An arginine stands out in an otherwise largely nonpolar patch on the fructose-2,6-bisphosphatase of Limnospira, offering both a positive charge and a long flank to pack against. This patch is the target for a 78-residue minibinder. All structures and effects described here are computed, and none has been confirmed by experiment.

Target sequence: MTQIWIRHGQCIANLQDKNYSFSSDEQDVLTEKGKAQANITALYIKNVFAPKTCLVSSTLTRAKQTSKIINNIVNESDNNLIVHEKLLIEKTNIESLADCAKRINIFLQKLNKNENYLIVTHGHVLQAIASIVLNLNARVSESLIFNNCGLTIIDNNQKLIALNSISHFSKDLLT

Starting binder sequence: MSDRRGLSIRVVRENGRVVVFLNARDGDQVAIIFSFPGDDDDDDPDPPFDDEDFEQIAAVLAHFGVSSDEFREKLRRL

Modelled complex:
């Protein structure tokens, strides 16, 4: 089972200062740059890894918009290949990274080991999967930074072979 | 001769933080980005992490073929 973990494309909240908040998830949509990031990432995945791969997405709007763009390119818009998963939503302030890692372990148990997966999620969830795979403490895990549409790849031997890879972007798309 | 091909690191102070980048030597950028709170005192900055943190960061870097000695040297030049 090969897993490609993807942080959602740039969203409106990513452009705001840290005191900004939305009244609803549906308002925090991808920027035009976020859409471009998702598009280029989808083309890279299609050309480098494989056509038609199971896609699992966080249920938050910014992740669903990212995964729809990726599914359209990688899976030729086959909606039977995309699943939305609440276990992949971003970590809240009341949830510890350890609690987040617990729900991510539950998610991992739901995966079919004979399948490959594209997984669209969020920055703190990526810290949680890194902590699981690399056996990191919370402080080191929370120091990890993940770019929008950066790629974290776990191979068929369950080895981390890429962590926040951005090699598919020009510098003007790095956020 | 333990120089491993494919990966290198940069350790920098940026925006009041200490940041570790991991870059591929063949021109493809594979970035592991660690960002730690830094001391704003440019004259006498302290390291951002303790010995346990160092060991775990070094273990991540060793997984990609970067030695703990290289990491320690880059921190010393910081």
């Amino acid at each position: 089972m090969t897993q490609i973990w993807i942080r959602h494309g740039q969203c409106i909240a990513n452009l705001q200062d840290k005191n900004y908040s939305f009244s609803s998830d549906e308002q925090d949509v991808l920027t035009e740059k976020g859409k471009a990031q998702a598009n280029i990432t989808a083309l890279y995945i299609k050309n480098v890894f494989a056509p038609k791969t199971c896609l699992v997405s966080s249920t938050l709007t910014r992740a669903k918009q990212t995964s729809k763009i990726i599914n359209n390119i990688v899976n030729e818009s086959d909606n039977n290949l995309i699943v939305h998963e609440k276990l992949l939503i971003e970590k809240t302030n009341i949830e510890s990274l350890a609690d987040c890692a617990k729900r991510i372990n539950i998610f991992l148990q739901k995966l079919n080991k004979n399948e490959n997966y594209l997984i669209v999620t969020h920055g703190h969830v990526l810290q949680a999967i890194a902590s699981i795979v690399l056996n990191l403490n919370a402080r080191v895990s929370e120091s990890l930074i993940f770019n929008n549409c950066g790629l974290t790849i776990i191979d068929n031997n369950q080895k981390l072979i890429a962590l926040n890879s951005i090699s598919h972007f020009s510098k003007d798309l790095l956020t | 001769m333990s120089d491993r091909r494919g990966l290198s690191i940069r350790v920098v102070r940026e925006n009041g933080r200490v940041v570790v980048f991991l870059n591929a030597r063949d021109g493809d950028q594979v970035a592991i980005i660690f960002s730690f709170p830094g001391d704003d005192d440019d004259d006498d900055p302290d390291p951002p992490f303790d010995d346990e943190d160092f060991e775990q960061i070094a273990a991540v870097l060793a997984h990609f073929g970067v030695s703990s000695d290289e990491f320690r040297e880059k921190l010393r030049r910081l």

The arginine is the target's Arg139, which at the outset forms a salt bridge with the binder's Asp53. The binder's first helix runs on across target residues Val140, Leu136 and Leu134 toward Leu160 and Leu163, while its third strand pairs with the target backbone at Ser143 and Ile145.

Each variant carries one mutation in the binder and is compared with the parent, the best design so far. Residues numbered above 78 always belong to the target, and lower numbers belong to the binder unless stated otherwise.

## Variant 1: Pro47Asp

Pro47Asp leaves predicted binding about the same. Neither proline nor aspartate makes a steady contact with the target from this loop position, so the added charge has no evident partner. Elsewhere Glu52 gains a hydrogen bond to Asn137, without apparent benefit. The parent is kept.

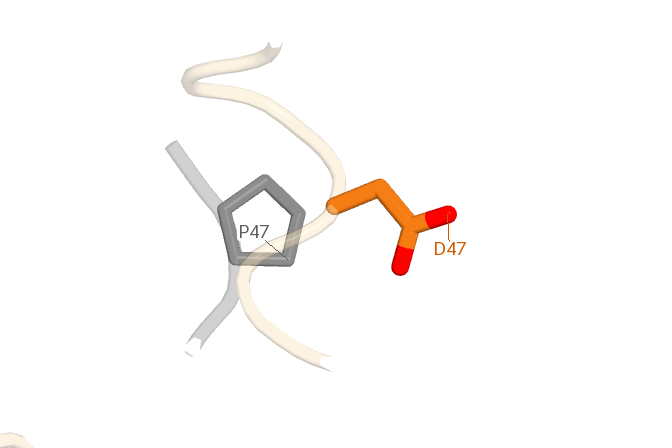
Pro47Asp, with no target residue close enough to draw; in the close-ups the old side chain is gray, the new one orange and target residues blue. The close-ups each come from a single predicted structure, whose polar contacts are dashed; the description keeps to bonds found in a majority of the models.

## Variant 2: Phe36Ile

With Phe36Ile, predicted binding is stronger. The phenylalanine on the third strand packs against Ser143, whereas isoleucine has no lasting target contact. The gains lie in the nearby binder loop: the backbone of Pro47 hydrogen-bonds to Arg139, and Phe49 settles against Arg139 and Val140, although Asp53 stops packing on the arginine. The smaller, β-branched side chain may leave room for this loop to approach. The variant becomes the parent.

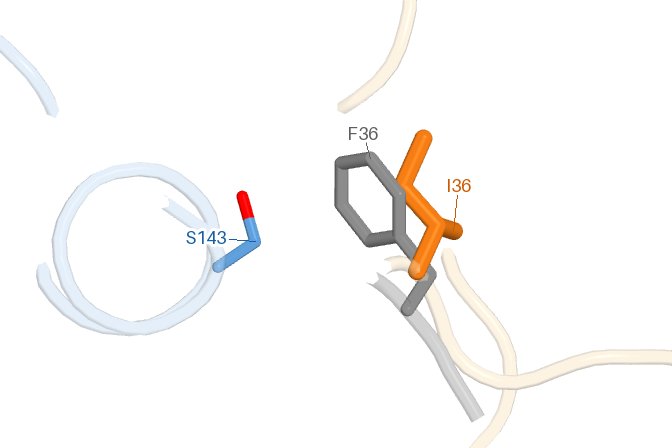
Phe36Ile beside the target's Ser143.

## Variant 3: Gln56Asn

Gln56Asn weakens predicted binding. From the helix, glutamine lies against Leu136, Asn137 and Val140 and hydrogen-bonds to both the backbone and the side chain of Asn137. Asparagine retains only the backbone bond and the contact with Val140. Phe49 also loses its hold on Arg139 and Val140. The amide is the same, but one methylene shorter it apparently cannot serve the whole site. Glutamine stays.

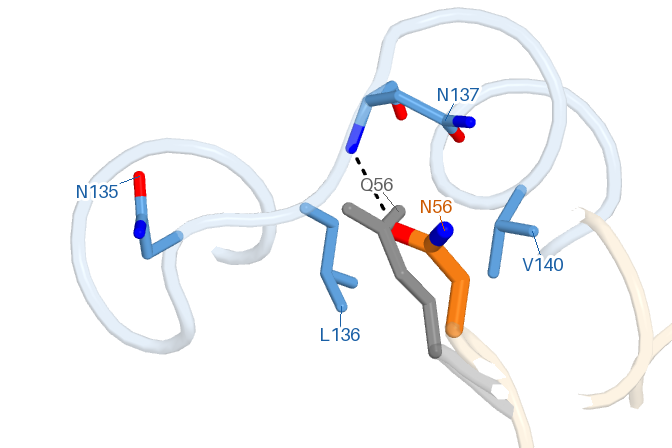
Gln56Asn with target residues Asn135, Leu136, Asn137 and Val140.

## Variant 4: Ile32Gln

Predicted binding is essentially unchanged by Ile32Gln. Isoleucine on the third strand rests on Leu163; glutamine instead rests on Ile145 and makes a backbone hydrogen bond to Asn164. The neighboring Ile33 takes up Leu163, and Gln29 packs on Ile166. This looks like an even exchange of contacts, and the mutation is not carried forward.

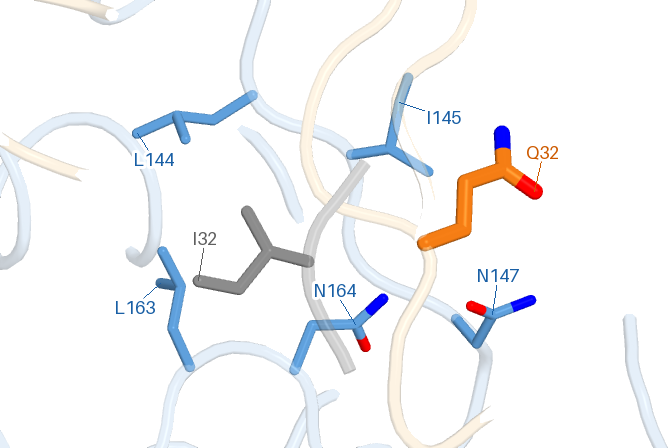
Ile32Gln among target residues Ile145, Leu163 and Asn164.

## Variant 5: Arg4Phe

Arg4Phe makes no appreciable difference to predicted binding. Position 4 lies in the loop at the binder's N terminus, and neither side chain engages the target steadily in these models. An aromatic ring has little to offer without a surface to lie on. The parent stands.

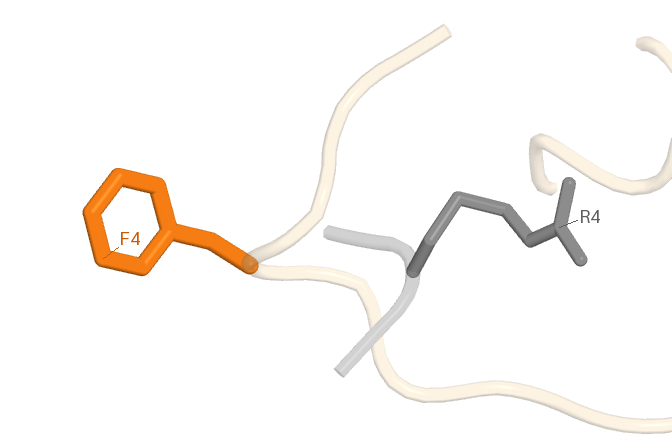
Arg4Phe, with the old binder laid onto the new pose and no target residue near enough to draw.

## Variant 6: Gln29Tyr

After Gln29Tyr, predicted binding is on a par with the parent's. Glutamine, in the loop before the third strand, now packs on Ser167 and hydrogen-bonds to the backbone of Phe169. Tyrosine keeps the packing and gives up the bond, which suggests that the bond is dispensable or that the larger ring compensates. Tyrosine is not adopted.

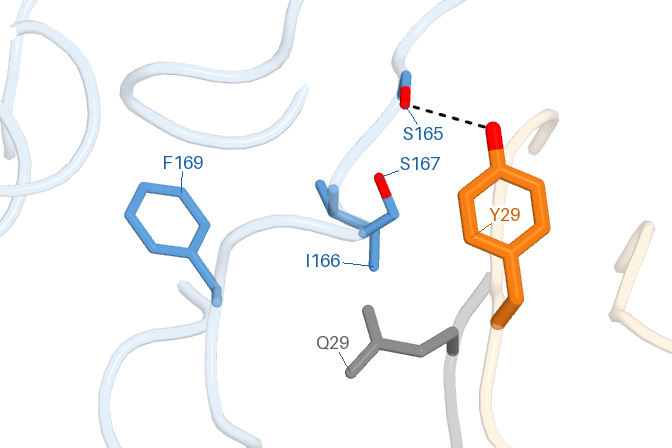
Gln29Tyr near target residues Ile166, Ser167 and Phe169.

## Variant 7: Val30Trp

Val30Trp has no clear effect on predicted binding. Valine on the third strand only grazes Asn164 and Ile166, and the much larger indole only grazes Asn164. The extra nonpolar area seems to find nowhere to bury itself, and valine is retained.

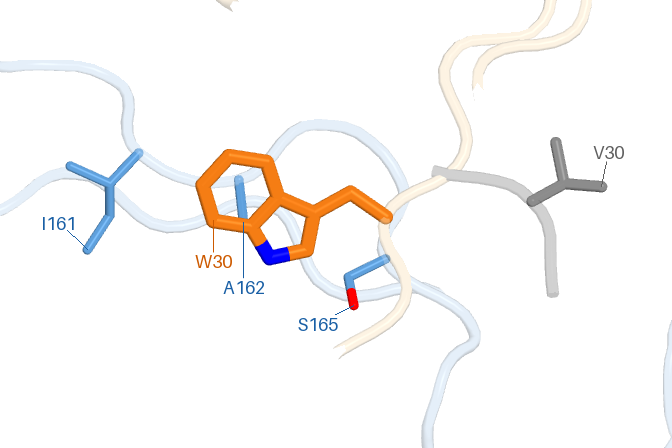
Val30Trp with target residues Ile161, Ala162 and Ser165, the old binder laid onto the new pose.

## Variant 8: Phe49Gln

Predicted binding is weaker with Phe49Gln. The binder's phenylalanine covers Arg139, Val140 and Ser143, whereas glutamine makes no steady contact. The backbone hydrogen bonds from Pro47 and Pro48 to Arg139 disappear as well, and a new salt bridge from Asp50 to the arginine does not make up the loss. A flat ring suits the arginine's flank and the adjoining valine, and probably anchors the whole loop. The mutation is dropped.

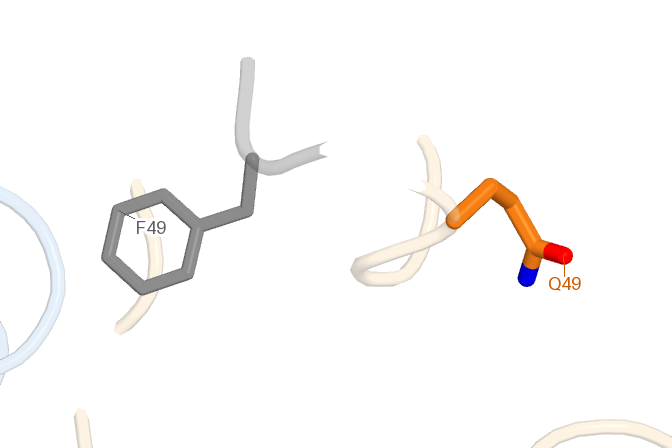
Phe49Gln, with the old binder laid onto the new pose and no target residue within drawing range.

## Variant 9: Asp28Glu

Asp28Glu neither strengthens nor weakens predicted binding. The loop residue keeps its charge and gains a methylene, but neither acid forms a persistent contact with the target. The parent carries on unchanged.

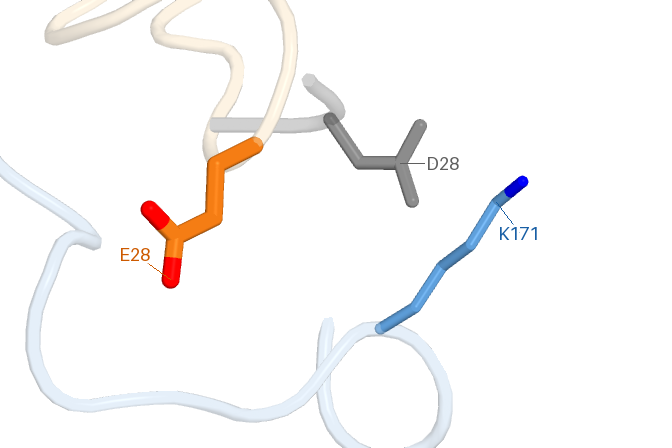
Asp28Glu and the target's Lys171.

## Variant 10: Val60Asn

Val60Asn makes predicted binding far weaker. Valine projects from the helix onto Leu134 and Leu136. With asparagine, no reliable arrangement of the complex emerges, so its contacts cannot be described. A likely cause is that an amide facing these leucines would give up water without finding hydrogen-bond partners. Valine remains.

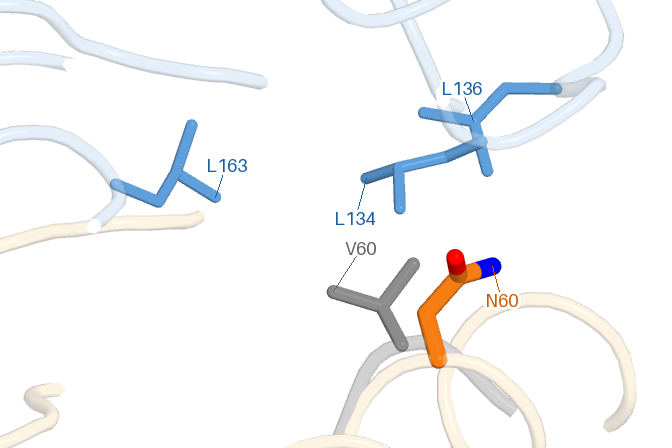
Val60Asn with target residues Leu134, Leu136 and Leu163.

## Variant 11: Ile32Glu

Ile32Glu leaves predicted binding much as it was. Like glutamine at this position, glutamate trades the isoleucine's contact with Leu163 for packing on Ile145 and a backbone hydrogen bond to Asn164. Nonpolar, polar and charged side chains thus fare alike, which suggests that the position is not tightly buried. The parent keeps isoleucine.

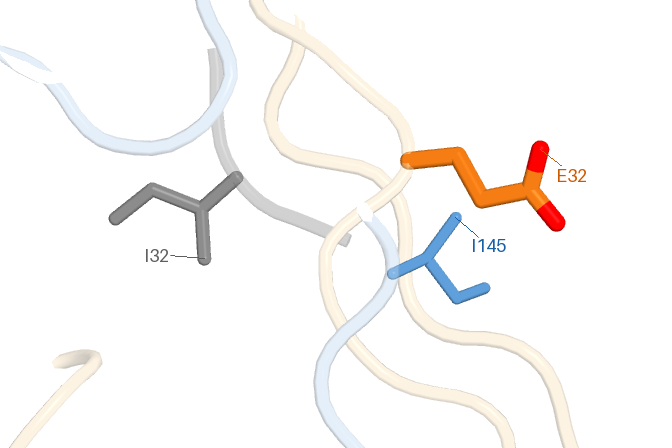
Ile32Glu beside the target's Ile145, the old binder laid onto the new pose.

## Variant 12: Gln29Asn

Gln29Asn gives weaker predicted binding. Asparagine preserves the hydrogen bond to the backbone of Phe169 and packs on Ile166 in place of Ser167. Farther away, Pro47 loses its bond to Arg139, and Phe49 comes off Arg139 and Val140, while Phe34 picks up Val140 and Asp53 packs on Arg139 again. The shorter amide may keep its bond at the price of shifting the binder, though the local contacts alone do not explain the result. The variant is set aside.

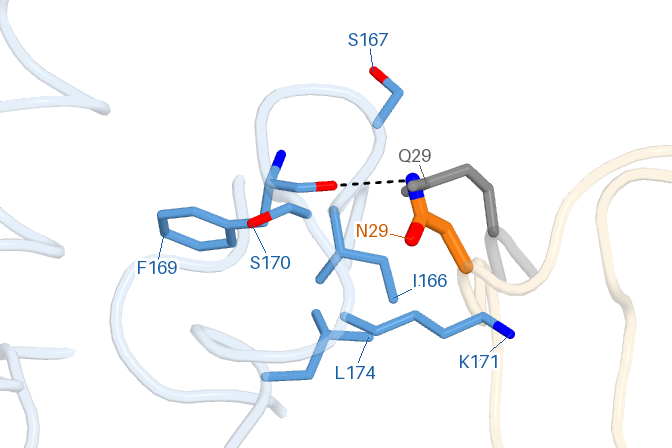
Gln29Asn with target residues Ile166, Ser167 and Phe169.

## Variant 13: Val30Tyr

With Val30Tyr, predicted binding holds level. Tyrosine merely brushes Ser165, much as valine brushes Asn164 and Ile166. Together with the tryptophan variant, this implies that the side chain here has little access to the target. The parent is unchanged.

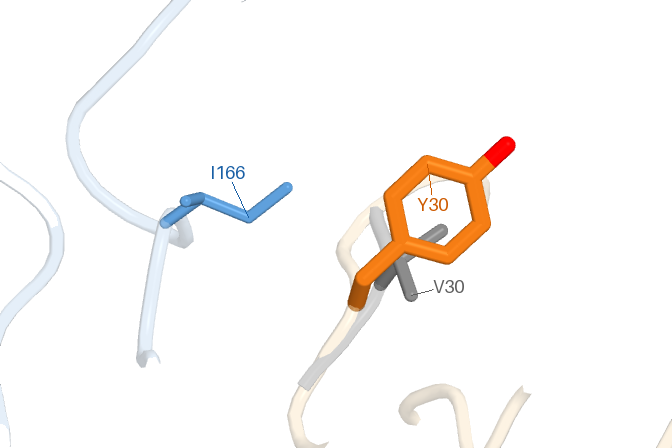
Val30Tyr near the target's Ile166.

## Variant 14: Gln29Leu

Gln29Leu strengthens predicted binding. Leucine gives up the glutamine's contact with Ser167 and its hydrogen bond to Phe169, and packs on Ile166. Behind it, Val30 forms a backbone-to-backbone hydrogen bond with Ile166, and Ile32 packs on the same residue. Touching Ile166 is not sufficient, since asparagine does so too. A branched aliphatic side chain probably matches the isoleucine better and lets the strand close against it. This variant is the new parent.

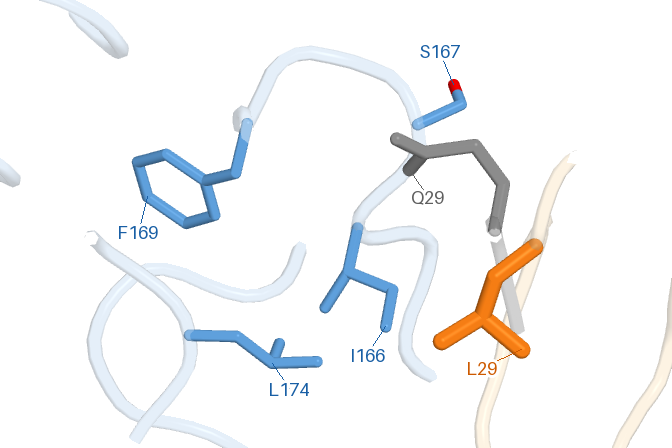
Gln29Leu with target residues Ile166, Ser167, Phe169 and Leu174.

## Variant 15: Ile33Trp

Predicted binding becomes weaker with Ile33Trp. Both residues make the third strand's backbone hydrogen bond with Ile145, and tryptophan adds packing on that residue. Ala31 and Ile32 gain contacts with Ser165 and Leu163, but Leu29 leaves Ile166, Val30 loses its backbone bond, and Ile32 leaves Ile145. The bulky indole appears to displace the start of the strand, costing more than it adds. Isoleucine is kept.

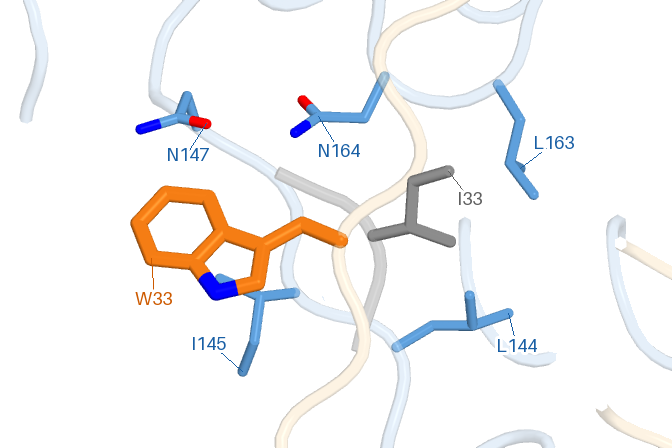
Ile33Trp among target residues Leu144, Ile145, Asn147 and Leu163.

## Variant 16: Ala31Pro

Ala31Pro yields weaker predicted binding. Alanine lightly touches the stretch from Leu163 to Ile166, and proline is similarly marginal against Asn147, Asn164 and Ile166. Its neighbors change more: Val30 loses its backbone bond to Ile166, and Ile32 its packing there. Proline restricts the backbone and lacks an amide hydrogen, so it plausibly distorts the strand. A new salt bridge from Asp28 to Lys171 does not rescue the variant, and alanine stays.

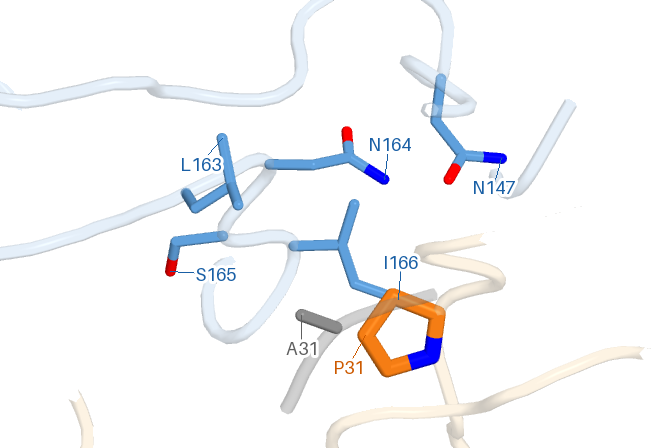
Ala31Pro with target residues Asn147, Leu163, Asn164, Ser165 and Ile166.

## Variant 17: Val60Leu

With Val60Leu, predicted binding is far weaker. Leucine keeps the valine's contacts with Leu134 and Leu136 and reaches Leu163 as well, so the contacts themselves do not account for the loss. The longer side chain may crowd the helix against the target. Taken with the asparagine variant, the result suggests that this position needs a side chain that is both nonpolar and compact. The parent retains valine.

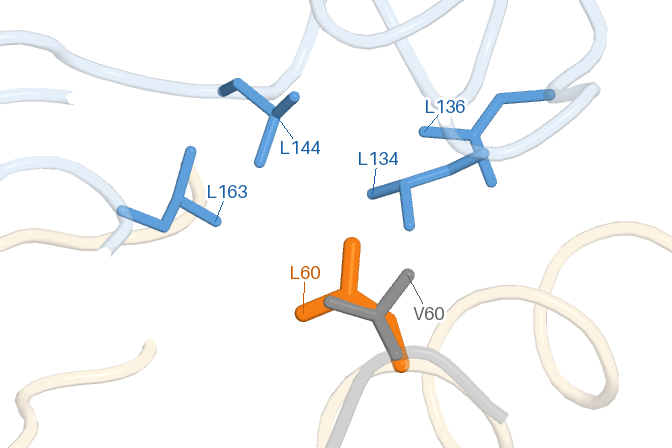
Val60Leu among target residues Leu134, Leu136, Leu144 and Leu163.

## Variant 18: Arg4Phe

Made on the present parent, Arg4Phe gives stronger predicted binding. Arginine has no steady contact, but phenylalanine now lies on Ile161, Ala162, Leu163 and Ser165, a mostly nonpolar surface well suited to a ring. The N terminus docks with it: Met1 packs on the target's Val48, and the backbone of Ser2 hydrogen-bonds to the target's Tyr44. His63 also gains Leu134, while Ile32 loses Ile145.

The same mutation has no effect in variant 5, whose parent differs only in having Gln29 in place of Leu29. The leucine may seat the binder so that its N terminus can reach this surface. The mutation is carried forward.

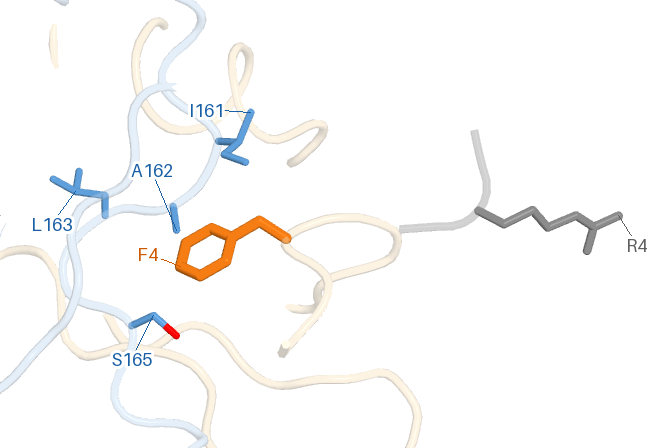
Arg4Phe with target residues Ile161, Ala162, Leu163 and Ser165, the old binder laid onto the new pose.

## What the target asks of a binder

The best design overall combines Phe36Ile, Gln29Leu and Arg4Phe. Its predicted binding is far stronger than that of the starting design, and its interface is modelled with confidence.

Final binder sequence: MSDFRGLSIRVVRENGRVVVFLNARDGDLVAIIFSIPGDDDDDDPDPPFDDEDFEQIAAVLAHFGVSSDEFREKLRRL

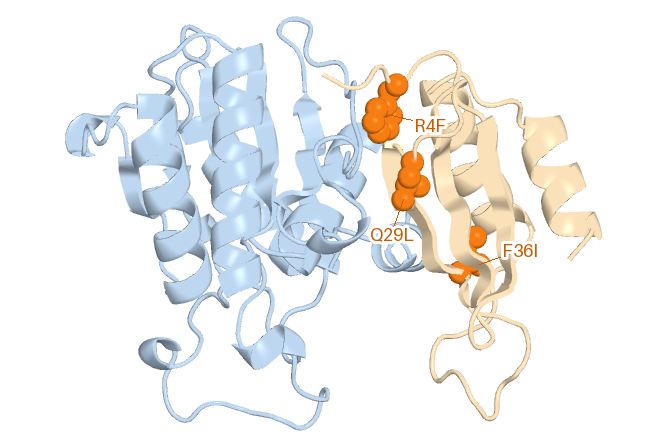
The final complex, with the target pale blue, the binder pale orange and the side chains that differ from the start as orange spheres.

The predictions favor a strand that pairs with the target backbone, through binder residues 30, 32, 33 and 35 with Ile166, Asn164, Ile145 and Ser143 respectively. Alongside it they favor a helix with a compact valine at position 60 against Leu134 and Leu136, and a glutamine at 56 long enough to engage Asn137 fully. His63 and Phe64 extend this face toward Leu160, although neither is tested by mutation.

Around Arg139, the favored arrangement is an aromatic ring at binder position 49, with Asp50 and Asp53 supplying countercharge and isoleucine preferred to phenylalanine at 36. At the other end, the models prefer leucine at 29 against Ile166 and, with that leucine present, phenylalanine at 4 on the stretch from Ile161 to Ser165.

The changes to avoid, by these predictions, are a polar or longer side chain at 60, asparagine at 56 or 29, loss of the ring at 49, tryptophan at 33 and proline at 31. The substitutions tried at 28, 30, 32 and 47 are tolerated but bring no predicted gain. Throughout, a new contact counts for little if the strand pairing or the loop over Arg139 is given up in exchange.